Nanobody substitutions against a Clostridium dUTPase

The residue that stands out at this site is a leucine on one of the target's helices, around which the starting nanobody gathers much of its CDR2. The target is a dimeric dUTPase of the all-alpha NTP pyrophosphatase (MazG) superfamily from Clostridium, possibly just one domain of it. All the structures and binding outcomes here are computer predictions, not measurements.

Target: MHIAKLFEIESKSDNKLFIDNSLSEYKIIARKHVQLHIALSDLASETKCYQYWIGKQKKLNADAILDKYIYCLKHIISLGLYNSYNDIDEIEIEPSEYCLSDQFLNLYIDINDLVISPSKDHFITLIEDYLSLGISLGFTEELITDSFSNCKKQLAL

Starting nanobody: EVQLVESGGGLVQPGGSLRLSCTASGMTGRPVIMGWYRQAPGNQRELAATILAPDVTNYADSVKGRFTISRDKNTVYLQMNSLKPEDTAVYYCHLEYYTATEGLLQYWGQGTQVTVSS

Co-folded model of the target and the binder:
Amino acid sequence: MHIAKLFEIESKSDNKLFIDNSLSEYKIIARKHVQLHIALSDLASETKCYQYWIGKQKKLNADAILDKYIYCLKHIISLGLYNSYNDIDEIEIEPSEYCLSDQFLNLYIDINDLVISPSKDHFITLIEDYLSLGISLGFTEELITDSFSNCKKQLAL
Amino acid sequence: EVQLVESGGGLVQPGGSLRLSCTASGMTGRPVIMGWYRQAPGNQRELAATILAPDVTNYADSVKGRFTISRDKNTVYLQMNSLKPEDTAVYYCHLEYYTATEGLLQYWGQGTQVTVSS
Repeated sequence: MHIAKLFEIESKSDNKLFIDNSLSEYKIIARKHVQLHIALSDLASETKCYQYWIGKQKKLNADAILDKYIYCLKHIISLGLYNSYNDIDEIEIEPSEYCLSDQFLNLYIDINDLVISPSKDHFITLIEDYLSLGISLGFTEELITDSFSNCKKQLAL
Repeated sequence: EVQLVESGGGLVQPGGSLRLSCTASGMTGRPVIMGWYRQAPGNQRELAATILAPDVTNYADSVKGRFTISRDKNTVYLQMNSLKPEDTAVYYCHLEYYTATEGLLQYWGQGTQVTVSS
């Protein structure tokens, strides 16, 4: 997948929020990571992968899953731009052998690794695992790229 | 063009078992959600089971514990155990499939008859 296109699309977004200038750079980065956890958790919630009990019928909504997937991807790409990890051209996407709940657990680990030890290598691991999740959800590279281009949600970058 | 091929329906006695299968073809990607719906005579079509992933399945209350849905790529299965006369219906394979050009599309099989009677 040509990840450089996603960086270009996000870098040209005009829908930026005003940043609270009383916050230090460290506090801004911390809040960006909190937003990323929330966005990933919103996606996990739409998949219902957390339900370990027998309960009432749950309805899956593929449109909501795609919307949450793309919103979280925008946060990942925006974080990459903010930290200057955007010199990545292409990523090979491999299907995951894990079930969805294990993939989400690994993604939470990837986000926390990036918090504890900021690096381009940890960012690449995060985005590789996140794109593999997209394949597991039945999203093609074409669909992800087109949906990313058409998303109008505002991010605070 | 997307095609759904269903098999495994038939006549069975109460307490018996059947295994439905449905294979989807003619797609450029994978279905997001696959499932089985059923329609008894004079009733509306209702969900029996859906699957997003091996660890994400959904069942109607009337079939929980008796039916098991599973998926292998573009093929969805419904293992139906402890069948009751109330399970008599036409069972339709269903999938939700995204394309970049057309968005979310839904496809239905032709249906397979399941009859549970003594």

Numbering runs sequentially along each chain, with no antibody scheme. Substitutions are always in the nanobody, and each candidate is built on and compared with the baseline, meaning the best design so far.

1. V32K and D55I. V32 in CDR1 packs against target A62 and F139. D55 in CDR2 lies against target C99 and L100, hydrogen bonding to the S101 side chain and the L100 and S101 backbone. Predicted result: a far worse binder. No reliable docked structure emerges. Lysine brings charge to a hydrophobic patch and isoleucine cannot make aspartate's hydrogen bonds, so either could be responsible.

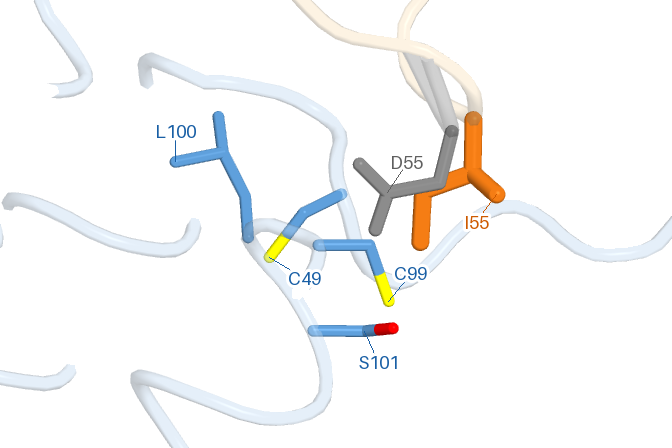
D55I overlaid on the baseline pose near target C99, L100 and S101, with the old side chain gray, the new one orange and target residues blue. Only one of the repeated predictions is pictured each time, with dashes for its possible hydrogen bonds; only those that persist from model to model count as bonds in the text.

2. Y98D and A100V, both in CDR3. Y98 covers target A62, D63, L66 and L143 and hydrogen bonds to D63, while A100 rests on target E142 and D146. The variant's predicted affinity drops sharply, and its placement is too uncertain to read contacts from. Aspartate probably suffers from having little hydrophobic surface and a negative charge beside target D63, though valine may contribute.

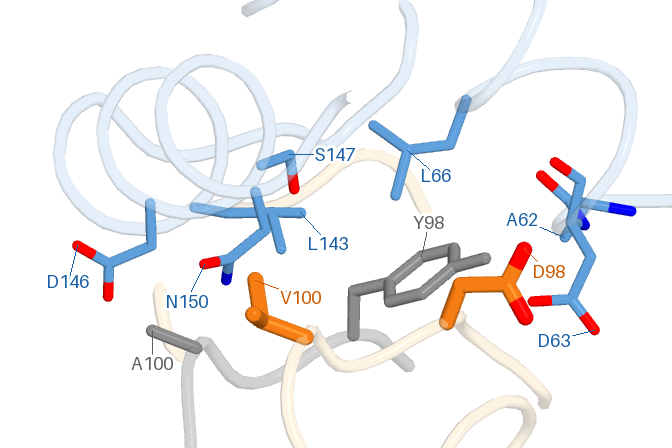
Y98D and A100V overlaid on the baseline pose near target A62, D63, L66, L143 and D146.

3. D55E. This lengthens the acid that contacts target C99, L100 and S101. The computed binding call is a loss. Glutamate keeps the packing and the bonds to the target backbone but misses the S101 side chain. With the charge unchanged, the likely problem is reach: the extra methylene puts the carboxylate in a less suitable place.

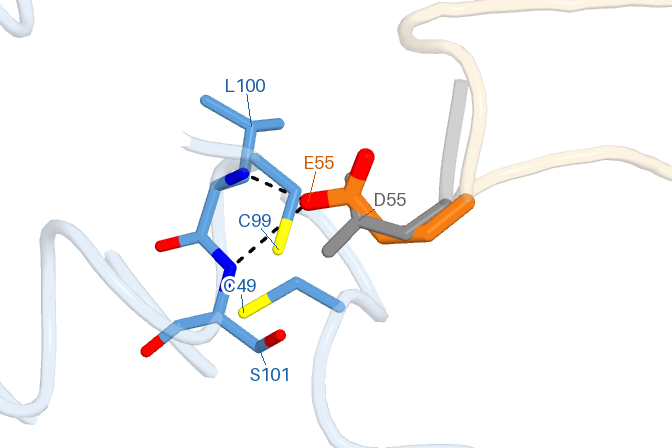
D55E beside target C99, L100 and S101.

4. D55I and A100V. D55 hydrogen bonds at target L100 and S101, and A100 sits against target E142 and D146. The calculations indicate that the pair strongly disfavors complex formation, and they settle on no dependable pose. Losing aspartate's polar contacts is a plausible cause, but neither substitution is tested alone.

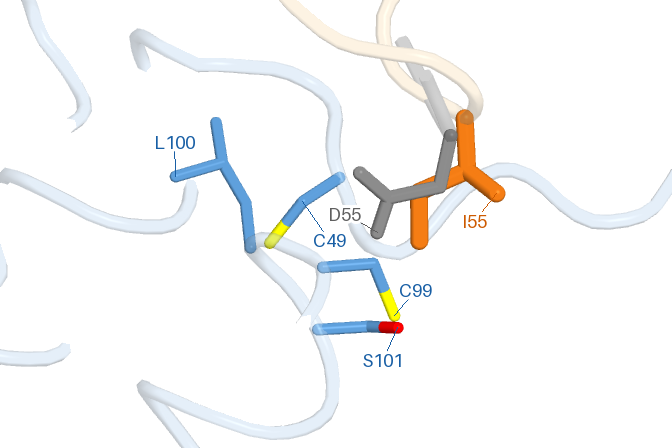
D55I overlaid on the baseline pose near target C99, L100 and S101.

5. R30S and Y98L. R30 in CDR1 only brushes target I135, S136 and G138. Y98 packs on target A62, D63, L66 and L143, with its hydrogen bond to D63. Predicted result: a better binder, so both substitutions enter the baseline. L98 keeps target A62 and L66 and picks up F139, while S30 just grazes G138. Framework L47 also gains target Q57, and the nanobody's L104 leaves target A62. Leucine may fit the hydrophobic patch well enough to make the hydrogen bond dispensable, but removing arginine could also be what helps.

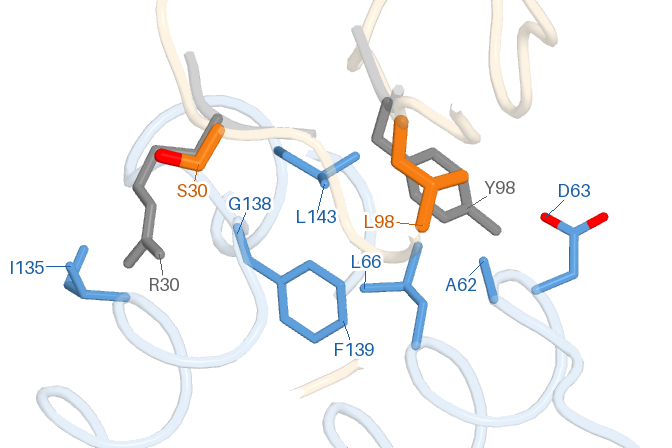
Y98L and R30S with target A62, D63, L66, G138 and F139.

6. V32K and V56L. V32 packs against target A62 and F139, and V56 in CDR2 against target C49 and L60. The variant's expected affinity falls steeply, with no trustworthy binding geometry. Burying lysine is probably costly, and leucine might crowd a space that fits valine, though the effects cannot be separated.

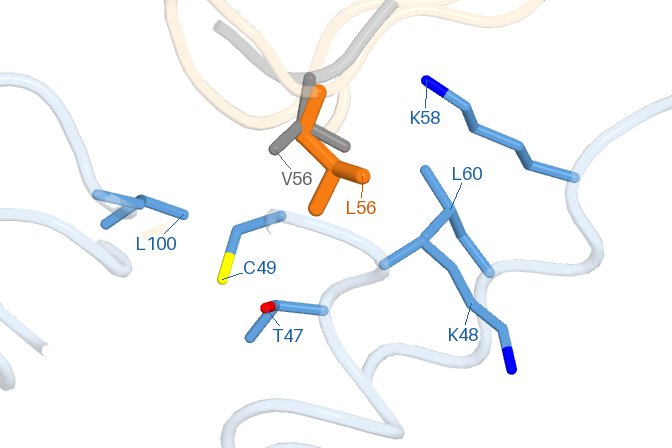
V56L overlaid on the baseline pose near target K48, C49 and L60.

7. A53V. A53 in CDR2 lies against target L100. The computed binding call is essentially no change, and the baseline stays. Valine makes only glancing contact with target S136 and L137. The nanobody's L52 and D55 stop packing on target L100 as P54 takes it up, D55 loses its bond to the S101 backbone, and S30 and V32 reach target G138. The loop seems to absorb the bulk by trading contacts.

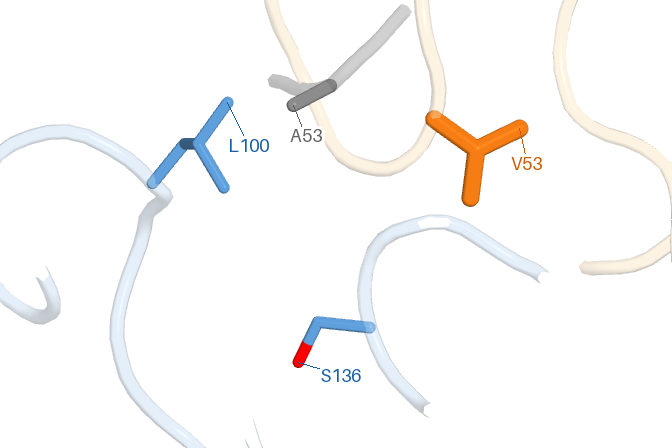
A53V near target L100 and S136.

8. V56Q. This replaces the valine lying on target C49 and L60. The calculations indicate that it strongly disfavors complex formation. Glutamine still touches both and adds target K48, while the nanobody's A100 gains target L143 and L52 loses target I65. The contacts alone do not account for so large a drop. A polar amide in a mostly hydrophobic spot may shed water without finding a hydrogen-bond partner.

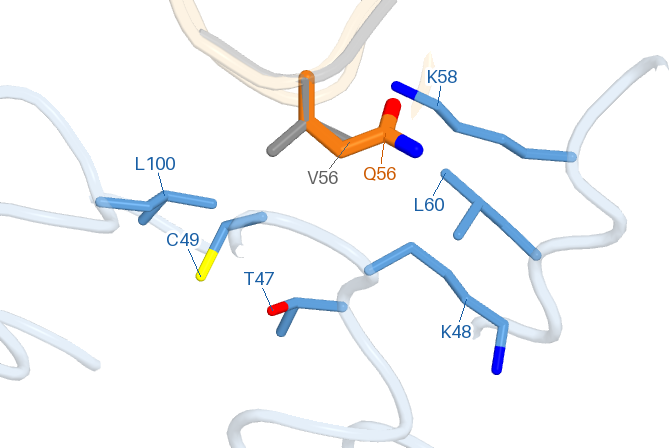
V56Q among target K48, C49, L60 and L100.

9. L52S. L52 in CDR2 nestles among target T47, L60, I65, L100 and L137. Predicted result: a much worse binder, for which no convincing complex is found. Serine is too short and polar to fill that hydrophobic space, and as the only substitution here it suggests that L52 is an anchor.

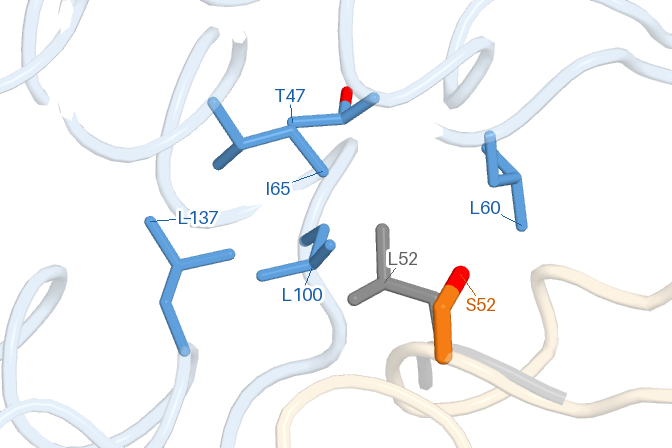
L52S overlaid on the baseline pose among target T47, L60, I65, L100 and L137.

10. Y59S and L98M. Y59 in CDR2 skims target Q57, and L98 packs on target A62, L66 and F139. The variant's predicted affinity is roughly maintained, and neither substitution is kept. Serine stays marginal, and methionine holds target A62 and L66 but not F139. Another flexible hydrophobic side chain appears acceptable at 98, unless the substitutions offset each other.

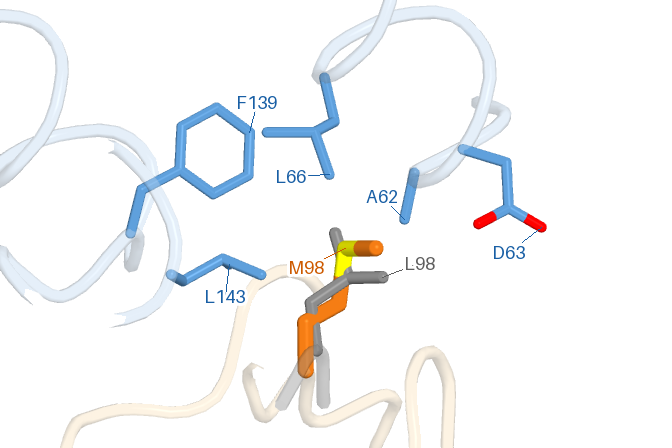
L98M near target A62, L66 and F139.

11. P31H. P31 in CDR1 has only slight contact with target G138. The computed binding call is a loss. Histidine is just as peripheral. The nanobody's S30 gains packing on target F139 and hydrogen bonds to the G138 and T140 backbone, while L98 loses F139. These shifts do not clearly explain the result, and proline may simply help hold CDR1 in shape.

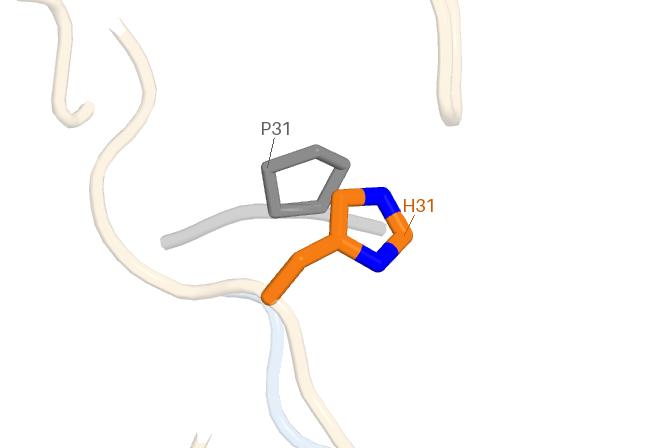
P31H, with no target residue close enough to be drawn.

12. T99D and A100P, both in CDR3. T99 grazes target L143, and A100 packs against target E142 and D146. The calculations indicate that the pair disfavors complex formation. D99 remains at the margin, and P100 keeps target E142 but trades D146 for L143. An added negative charge near this acidic helix could hurt, as could proline's constraint on the loop.

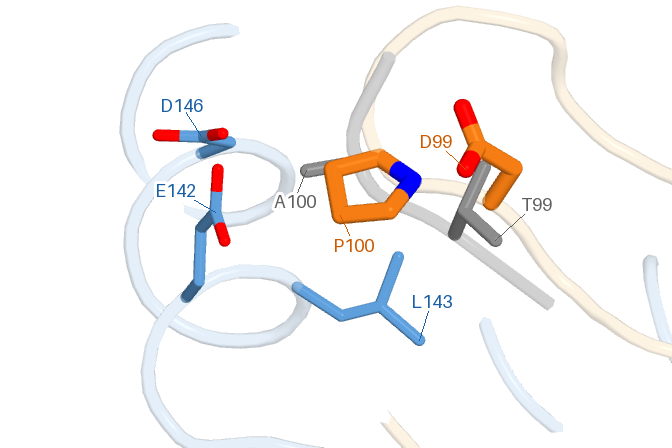
A100P and T99D beside target E142, L143 and D146.

13. D55F and N58Y, both in CDR2. D55 contacts target C99, L100 and S101, while N58 packs on target Q57 and K58 and hydrogen bonds to the K58 backbone. Predicted result: a far worse binder. Phenylalanine finds no stable contact, and tyrosine extends its packing to target K59 but lacks the hydrogen bond. The nanobody's L47 moves from target Q57 to K59, T57 gains a backbone bond to Q57, and L52 loses target L60. Aromatic bulk seems a poor substitute for the short polar side chains, though the cost of each is unknown.

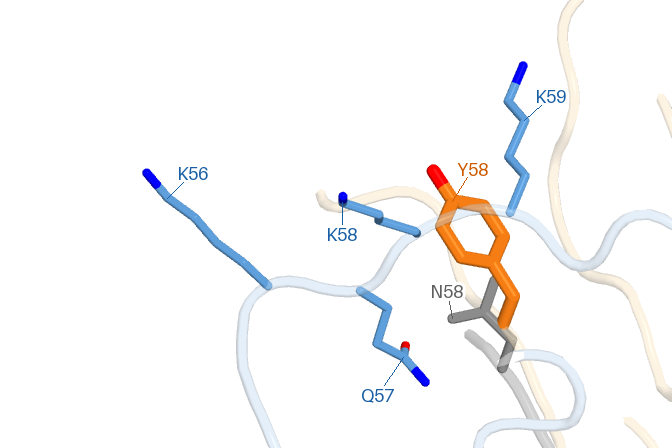
N58Y beside target K56, Q57, K58 and K59.

14. T57P. T57 in CDR2 hydrogen bonds through its backbone to target K58. The variant's predicted affinity increases, and T57P joins the baseline. Proline loses that bond and hardly meets K58. The nanobody's A53 now packs on target L137 and P54 on target L100 and S136, while L52, A53 and D55 give up packing on L100. The benefit is probably indirect, with proline stiffening CDR2 in a shape that suits the site.

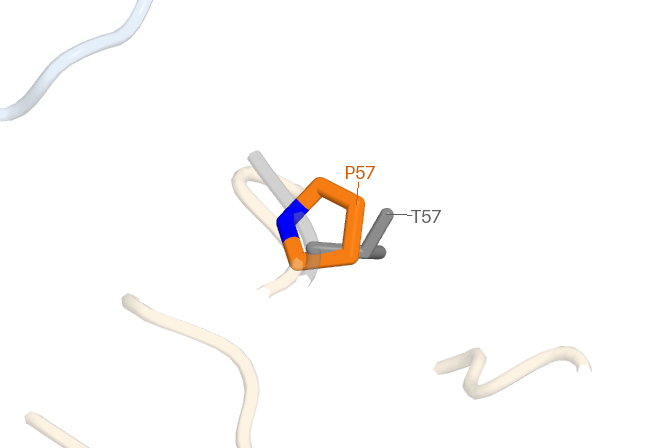
T57P, with no target residue close enough to be drawn.

15. Y59H and L104F. Y59 lightly touches target I54 and Q57, and L104 in CDR3 packs against target D63. The computed binding call is a large loss, so the baseline stays. Histidine still skims Q57, phenylalanine still packs on D63, and the nanobody's S30 gains target G138. Such small contact changes leave the drop unexplained.

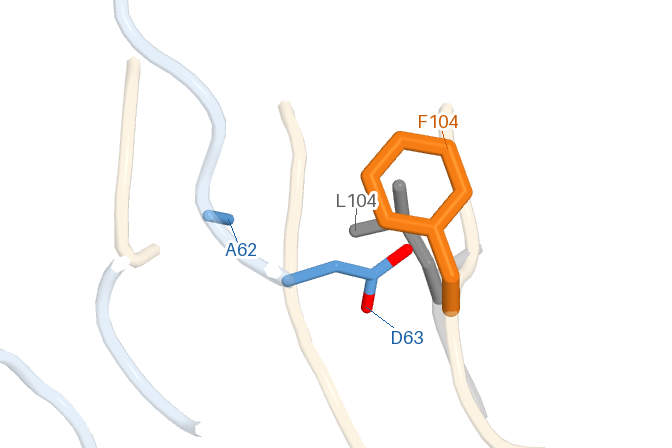
L104F near target A62 and D63.

The best design overall carries R30S, T57P and Y98L. It is predicted to bind far better than the starting nanobody, with a confidently modelled interface.

Final nanobody: EVQLVESGGGLVQPGGSLRLSCTASGMTGSPVIMGWYRQAPGNQRELAATILAPDVPNYADSVKGRFTISRDKNTVYLQMNSLKPEDTAVYYCHLEYLTATEGLLQYWGQGTQVTVSS

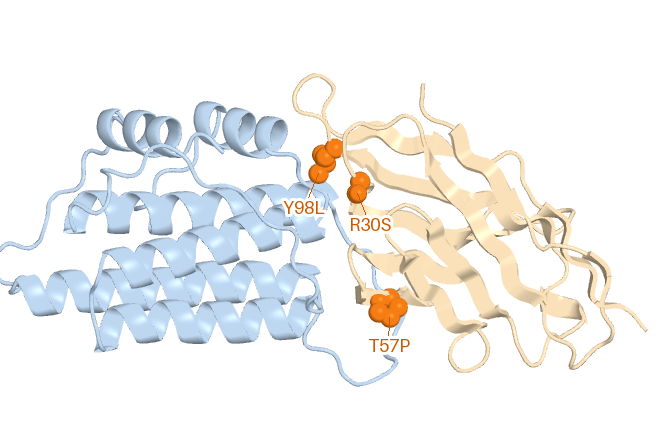
The final complex, with the target pale blue, the nanobody pale orange and the side chains that differ from the start as orange spheres.

The predictions favor a binder whose CDR2 carries much of the interface: leucine at 52 against target T47, I65 and L137, a small hydrophobic valine at 56 by target C49 and L100, and a short aspartate at 55 bonding to the target L100 backbone. Proline is favored at 57 and preferred to histidine at 31, apparently for loop shape, while 53 accepts alanine or valine. With less certainty, since these positions change only in pairs, the predictions favor V32 and an aliphatic residue at 98 on the target's A62, L66 and F139 patch, N58 bonding to the target K58 backbone, and alanine at 100.

The clearest things to avoid are serine at 52, glutamine at 56 and a longer acid at 55. Charge at 32, 98 or 99, hydrophobic residues at 55 and phenylalanine at 104 are also suspect, as each appears only in pairs predicted to weaken binding.